# Replacements in a minibinder against a PrcB C-terminal domain-containing protein

Target, a PrcB C-terminal domain-containing protein from a Clostridiales bacterium: MRGGGRPLTPGFRRVQLTSREPLRFHNLPKYLVFTSAEELGEAYGVSASSAEAGVDWDREFLVVAQREECPTGGYSITIEGLSRPAPEELRVTVSRSDPGPADFVTMVITYPRDVVAVSRRGLEGVRKVTFVDPGGKVLKTVEVDL

Starting minibinder, 81 residues: QRRPLFRRLLREGNAVAYRDPDGRIVVGVVYRDADGEVRITERELPADFVPADDPWARRAQLLDAQEPLVERAERELELLQ

Predicted complex (target, then binder):
């Protein structure tokens, strides 16, 4: 029998990742957690001072869900929400969408991404971040030291 | 290899595809002529066109369908020079 109580809903906000240097596009992990500007820069192949997301790293960290190269516009990935099913686990629900038969698309090659800043408050003791699809299937587990 | 104009239109998001209300696939290109006027040309694909299941193969099909529109655009731009 699991312990009682509803999972807390951690606070998060969507942010835009920008960079003065070109970000790496290829061979990127699809699910990432960044706790510092150094980690962020290293992952995207840029200096820590070049990549910005408007994050107060003392109070927040980043969660990223991204897709491999897509052949057109109309593809997306979205962090739908966060939950805390256990004291050591933060769960991130991710949905993906492809263009439908009726959708207008541009023929530009795209790299869909969703980036959220997550408050560290109340997440003491989290040691892993589990990315799941809307049906609860585990996509990736990332070990973290928040 | 695609022609240089085509590669530019692709990068800029100016080569497009959609379904019209009748369900036919339409491909189109958008470009500026020498006077700066926006030109839009479209081509409706046959009703029996079957898009590939693989998204990258489907992209290739649609780019091939757009090729004549780009060739027309290039000829128009050359005549205006």

The site consists of target loops, covering E69 to P71, Y75, and P101 to I109. The binder's first strand (A15 to R19) runs along the longer stretch, while its second helix lies against target P71, M107 and their neighbors. All structures and binding outcomes here are computed predictions, not measurements.

Every replacement is in the binder, and each trial starts from the running best.

## Trial 1: G13E/V16Y/I25V/Q66M

Loop residue G13 grazes target T106, V16 rests on target F104 and T106, and second-helix Q66 brushes target M107. I25, in the second strand, has no stable contact.

Introducing these replacements is predicted to raise binding, and all are carried forward. M66 settles against target M107, Y16 keeps target F104, and binder E12 gains a backbone hydrogen bond to target V108. E13 and V25 make no lasting contact. Better hydrophobic cover for the target methionine is a plausible reason, though no replacement is isolated.

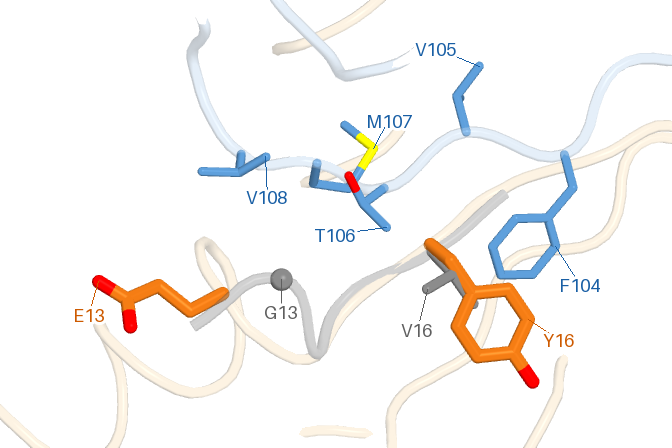
V16Y and G13E beside target F104 to V108, with old side chains gray, new ones orange and target residues blue. In every panel, a dashed line is a polar contact in that particular model; the text follows the consensus of the predictions, so the two can differ.

## Trial 2: R19H/P55E/R59K/L62K

R19 hydrogen-bonds to the target backbone at P101, and R59 does so at target P71 and M107. Along the second helix, P55 touches target P71 and L62 touches target M107.

Against the running best, this variant loses heavily on predicted affinity. It has no reliable pose, so new contacts are unknown. Histidine and lysine may lack the reach and bonding geometry of arginine.

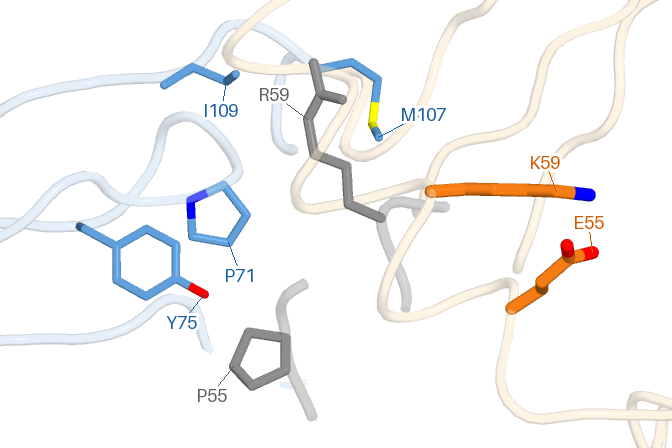
R59K and P55E, laid onto the earlier pose, near target P71, Y75, M107 and I109.

## Trial 3: A17E/R19Q/W56Y/R59Q

A17 pairs backbones with target V105, both arginines bond to the target backbone, and second-helix W56 covers target E69, C70, P71 and I109.

Introduced into the running best, this set produces a large predicted loss in binding. The complex cannot be modeled confidently. Shortening both arginines and shrinking the aromatic ring may weaken strand and helix contacts together.

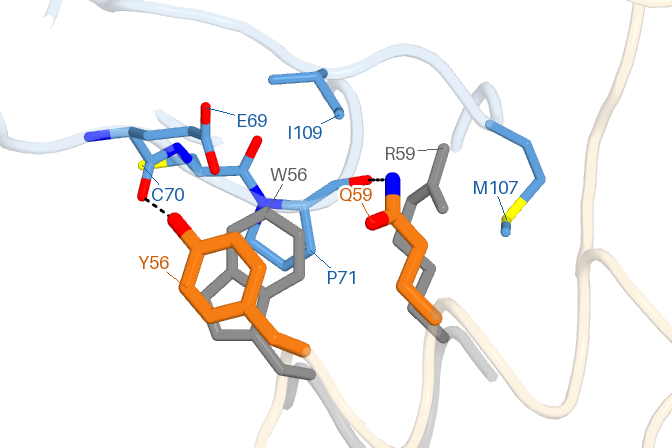
W56Y and R59Q near target E69, C70, P71, M107 and I109.

## Trial 4: A15I/Y16L/A17W/R19V

These first-strand residues meet target M107, F104, V105 and P101, respectively.

What the variant does to modeled binding is reduce it sharply. No dependable pose emerges. Bulk in place of the alanines may obstruct backbone pairing, and valine cannot supply arginine's side-chain hydrogen bonds.

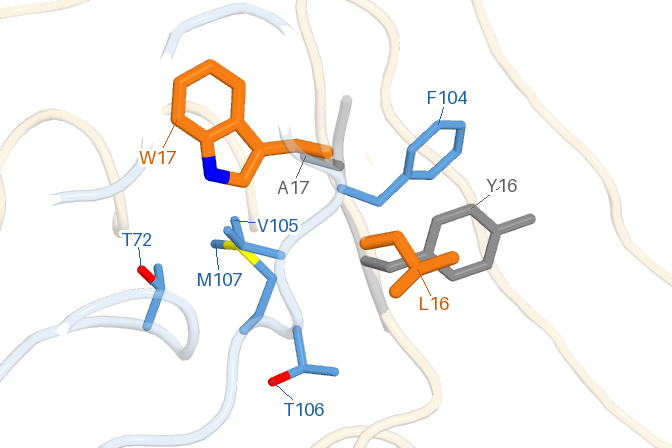
A17W and Y16L near target T72 and F104 to M107.

## Trial 5: A15M/W56D/P68A/V70F

A15 pairs with target M107, and W56 spans the patch around target P71. Binder P68 and V70, farther along the helix, have no persistent target contact.

The variant is predicted to be a far worse binder than the running best. Its placement is uncertain, but exchanging a broad indole ring for a small charged group is a likely cost.

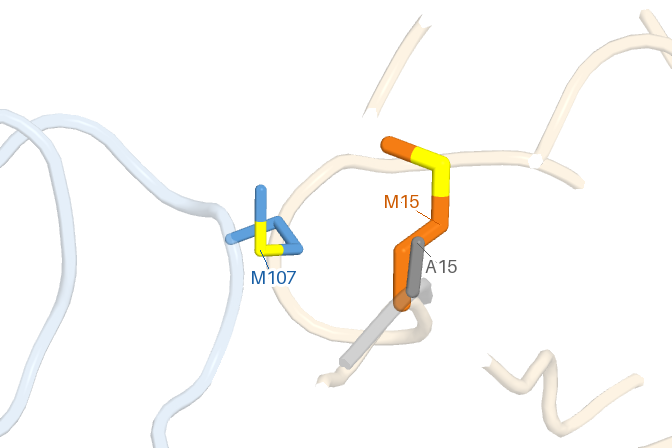
A15M beside target M107.

## Trial 6: E12I/A15V/W56F/L62R

First-helix E12 bonds to the backbone of target V108. A15 and L62 touch target M107, and W56 lies over target P71 and I109.

Introducing this set is expected to lower binding greatly. With no trustworthy pose, the cause is unclear; candidates include the smaller ring and a new charge near the target methionine.

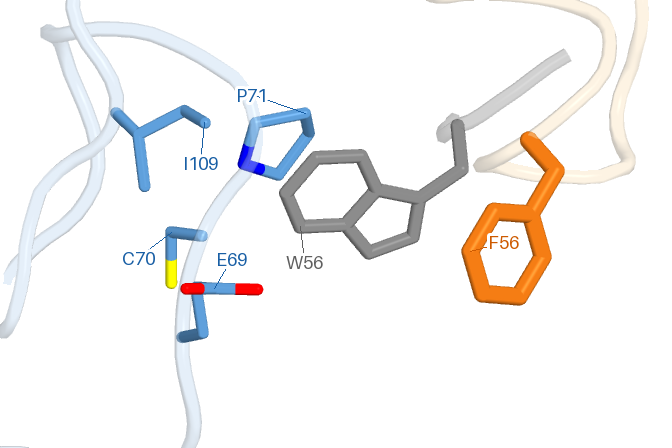
W56F, laid onto the earlier pose, near target E69, C70, P71 and I109.

## Trial 7: R19N/R59Q/L62M/L63R

The arginines bond to the target backbone, and both leucines lean on target M107.

Against the running best, the variant loses badly on computed affinity. N19 retains the bond to target P101, and M62 still meets target M107. However, Q59 lacks arginine's hydrogen bonds, R63 only skims target M107, and E12 loses its bond to target V108. A loosened second helix probably contributes.

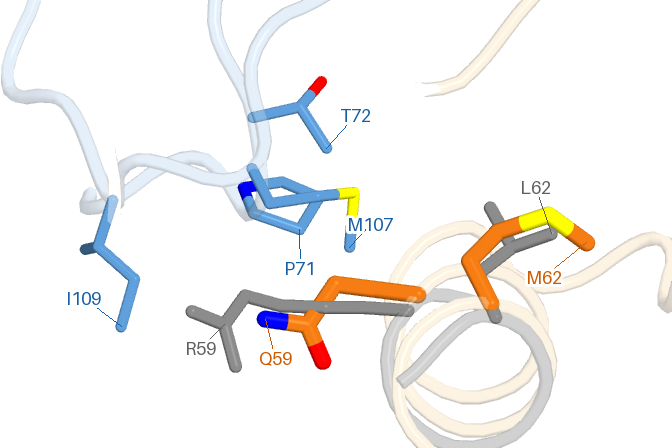
R59Q and L62M near target P71, T72, M107 and I109.

## Trial 8: A15G/Y16W/Y18D/L62K

Both strand tyrosines lie against target F104, while A15 and L62 contact target M107.

Introduced into the running best, these replacements produce a steep loss in predicted binding. G15, W16 and D18 make only glancing contacts, and the hydrogen bonds from binder positions 15 and 19 disappear. K62 still reaches target M107. The strand seems to loosen, perhaps because glycine is flexible and aspartate suits a phenyl ring poorly.

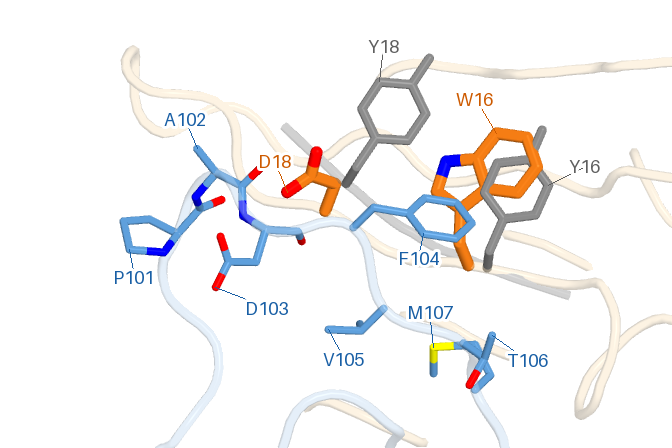
Y16W and Y18D along target P101 to M107.

## Trial 9: A15Q/Y16S/Y18F/R19Q

A15 pairs with target M107, the tyrosines touch target F104, and R19 bonds to target P101.

The variant's predicted effect on binding is to reduce it. Each position keeps its partner, although Q19 now bonds through its own backbone, and E12 shifts its bond from target V108 to M107. Serine may cover target F104 less well, but the contacts do not settle the cause.

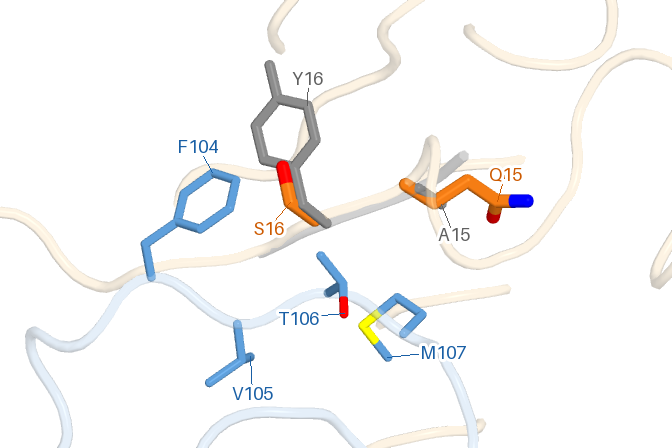
Y16S and A15Q beside target F104 to M107.

## Trial 10: P55Y/L62M

P55 sits against target P71, and L62 against target M107.

This variant is modeled as a much worse binder than the running best, without a convincing pose. Tyrosine may crowd the target loop, or proline may help shape the helix, though L62M could also contribute.

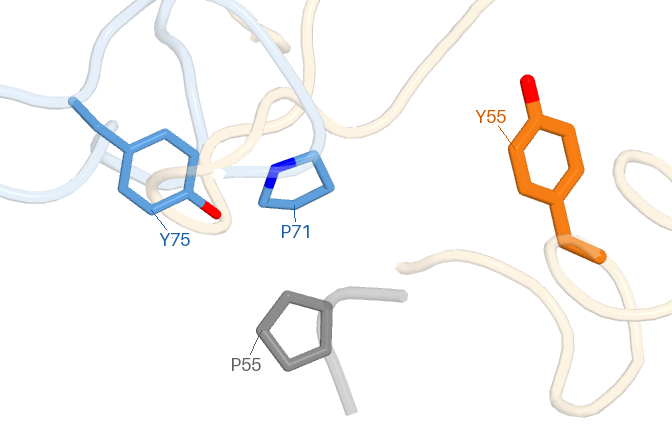
P55Y, laid onto the earlier pose, near target P71 and Y75.

## Trial 11: R11D/A15I/W56Y/L62I

First-helix R11 grazes target M107, which A15 and L62 contact more fully. W56 covers target E69 to P71 and I109.

Introducing this set is predicted to lower binding. Y56 forms hydrogen bonds with target E69 but gives up target C70 and I109. I15 and I62 keep target M107, D11 has no stable contact, and R19 loses its bond to target P101. The new polar contacts apparently fail to offset the losses.

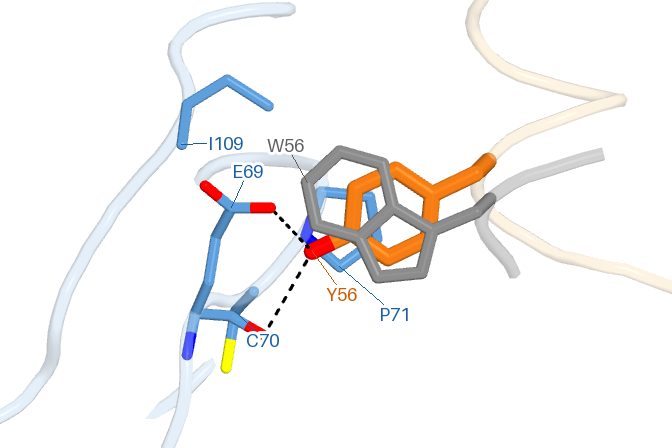
W56Y near target E69, C70, P71 and I109.

## Trial 12: R11E

R11 makes only slight contact with target M107.

Against the running best, the R11E variant wins on predicted affinity and is carried forward. E11 merely brushes target V108, but L10 now meets target M107 and E13 meets target T106 and V108, while E12 loses its backbone bond. The benefit seems indirect, through a resettling of the first helix and adjoining loop. Any similar benefit from R11D may have been masked by its accompanying replacements.

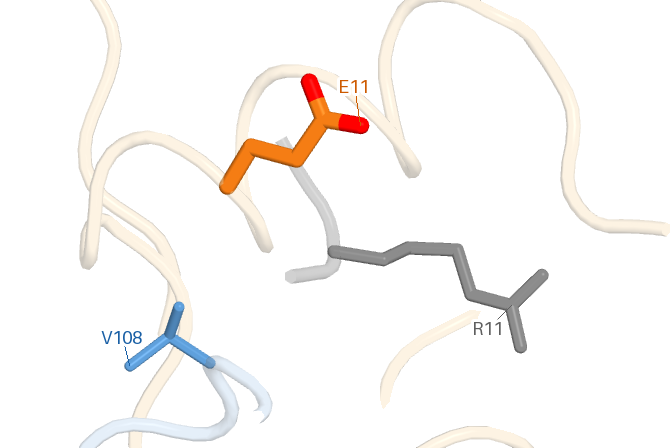
R11E near target V108, with the old binder laid onto the new pose.

## Trial 13: Y18F

Y18 rests against target F104.

Introduced into the running best, Y18F produces essentially no net change in predicted binding and is not kept. F18 holds the same contact, suggesting that the hydroxyl adds little.

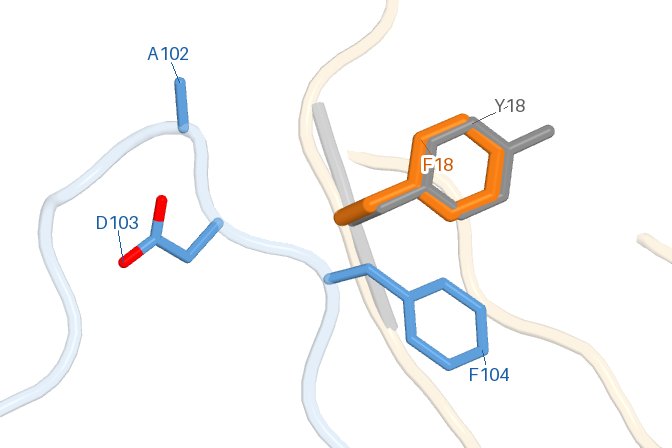
Y18F beside target A102, D103 and F104.

## Trial 14: L10I/Y18F

First-helix L10 touches target M107, and Y18 touches target F104.

What this pair does to predicted binding is improve it, and both replacements are carried forward. Each keeps its partner, while Y16 adds target T106 and R19 adds target A102. Because Y18F alone is neutral, the gain probably comes from isoleucine's different branching, alone or together with F18.

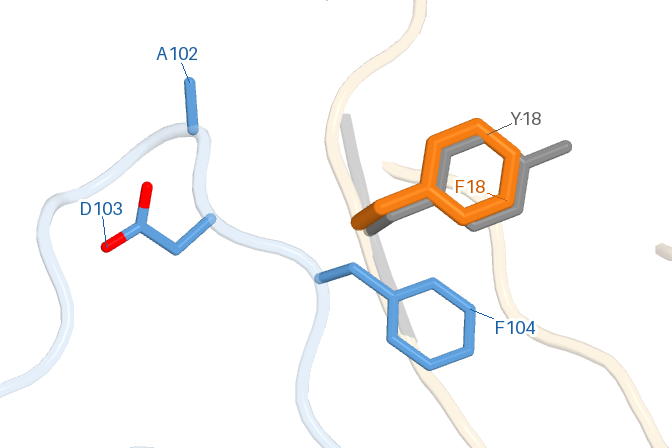
Y18F near target A102, D103 and F104.

## Trial 15: A15F/F18L

A15 pairs with target M107, and F18 lies on target F104.

The variant is expected to be a far worse binder than the running best. Both contacts survive, but I10 loses target M107 and Y16 loses target T106. F15 may displace its neighbors, and L18 gives up an aromatic pairing; these effects cannot be separated.

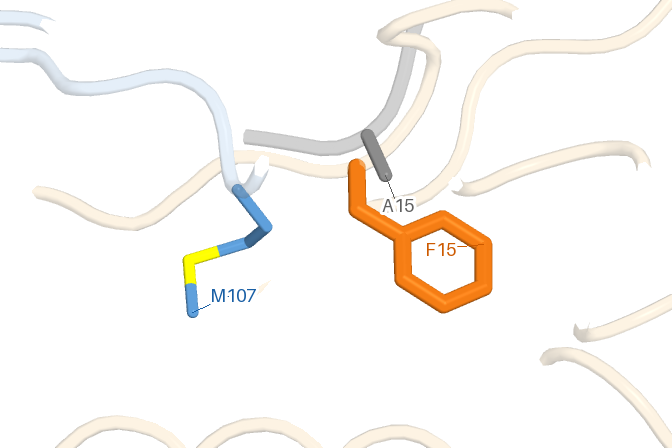
A15F beside target M107.

## Trial 16: A15I/A17Y/P55A/R59E

The alanines pair with target M107 and V105. P55 skims target P71 and Y75, and R59 bonds to the backbone of target P71 and M107.

Introducing these replacements is predicted to lower binding severely, and no reliable pose results. Glutamate cannot donate arginine's hydrogen bonds to backbone carbonyls, and the larger strand residues may add crowding.

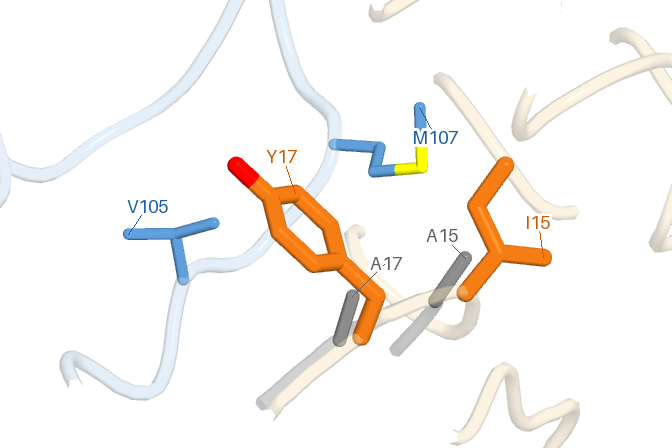
A17Y and A15I near target V105 and M107.

## The final design

The overall best comes from trial 14 and carries L10I/R11E/G13E/V16Y/Y18F/I25V/Q66M. Its interface is confidently modeled, and its predicted binding is far better than that of the starting design.

Final sequence: QRRPLFRRLIEEENAYAFRDPDGRVVVGVVYRDADGEVRITERELPADFVPADDPWARRAQLLDAMEPLVERAERELELLQ

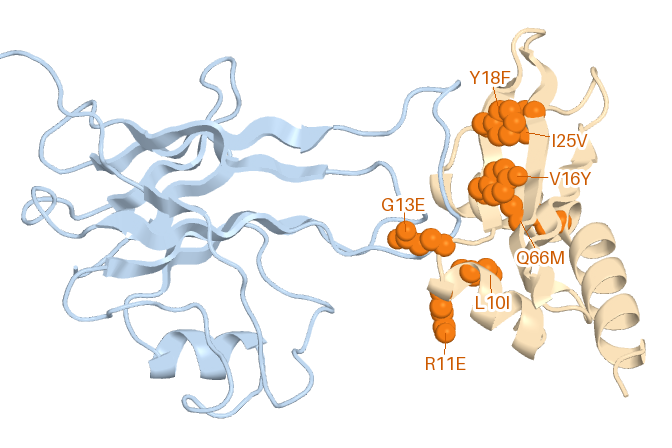
The final complex, with the target pale blue, the binder pale orange and side chains that differ from the start as orange spheres.

## What the target favors

The predictions favor a binder strand that pairs with the backbone of target M107 and V105 through A15 and A17, with aromatic residues at binder positions 16 and 18 against target F104. They also favor hydrophobic side chains around target M107, supplied by I10, L62, L63 and M66.

Binder W56 provides a broad ring over target E69 to P71 and I109, while R19 and R59 supply long hydrogen-bond donors to the target backbone. At the edge, glutamate is preferred to arginine at binder position 11, and E13 lies against target T106 and V108.

The predictions argue against replacing the strand alanines or P55, shrinking W56, shortening R19 or R59, and putting charge at binder positions 62 or 63. These cautions all come from combined replacements, so the cost of each alone remains uncertain.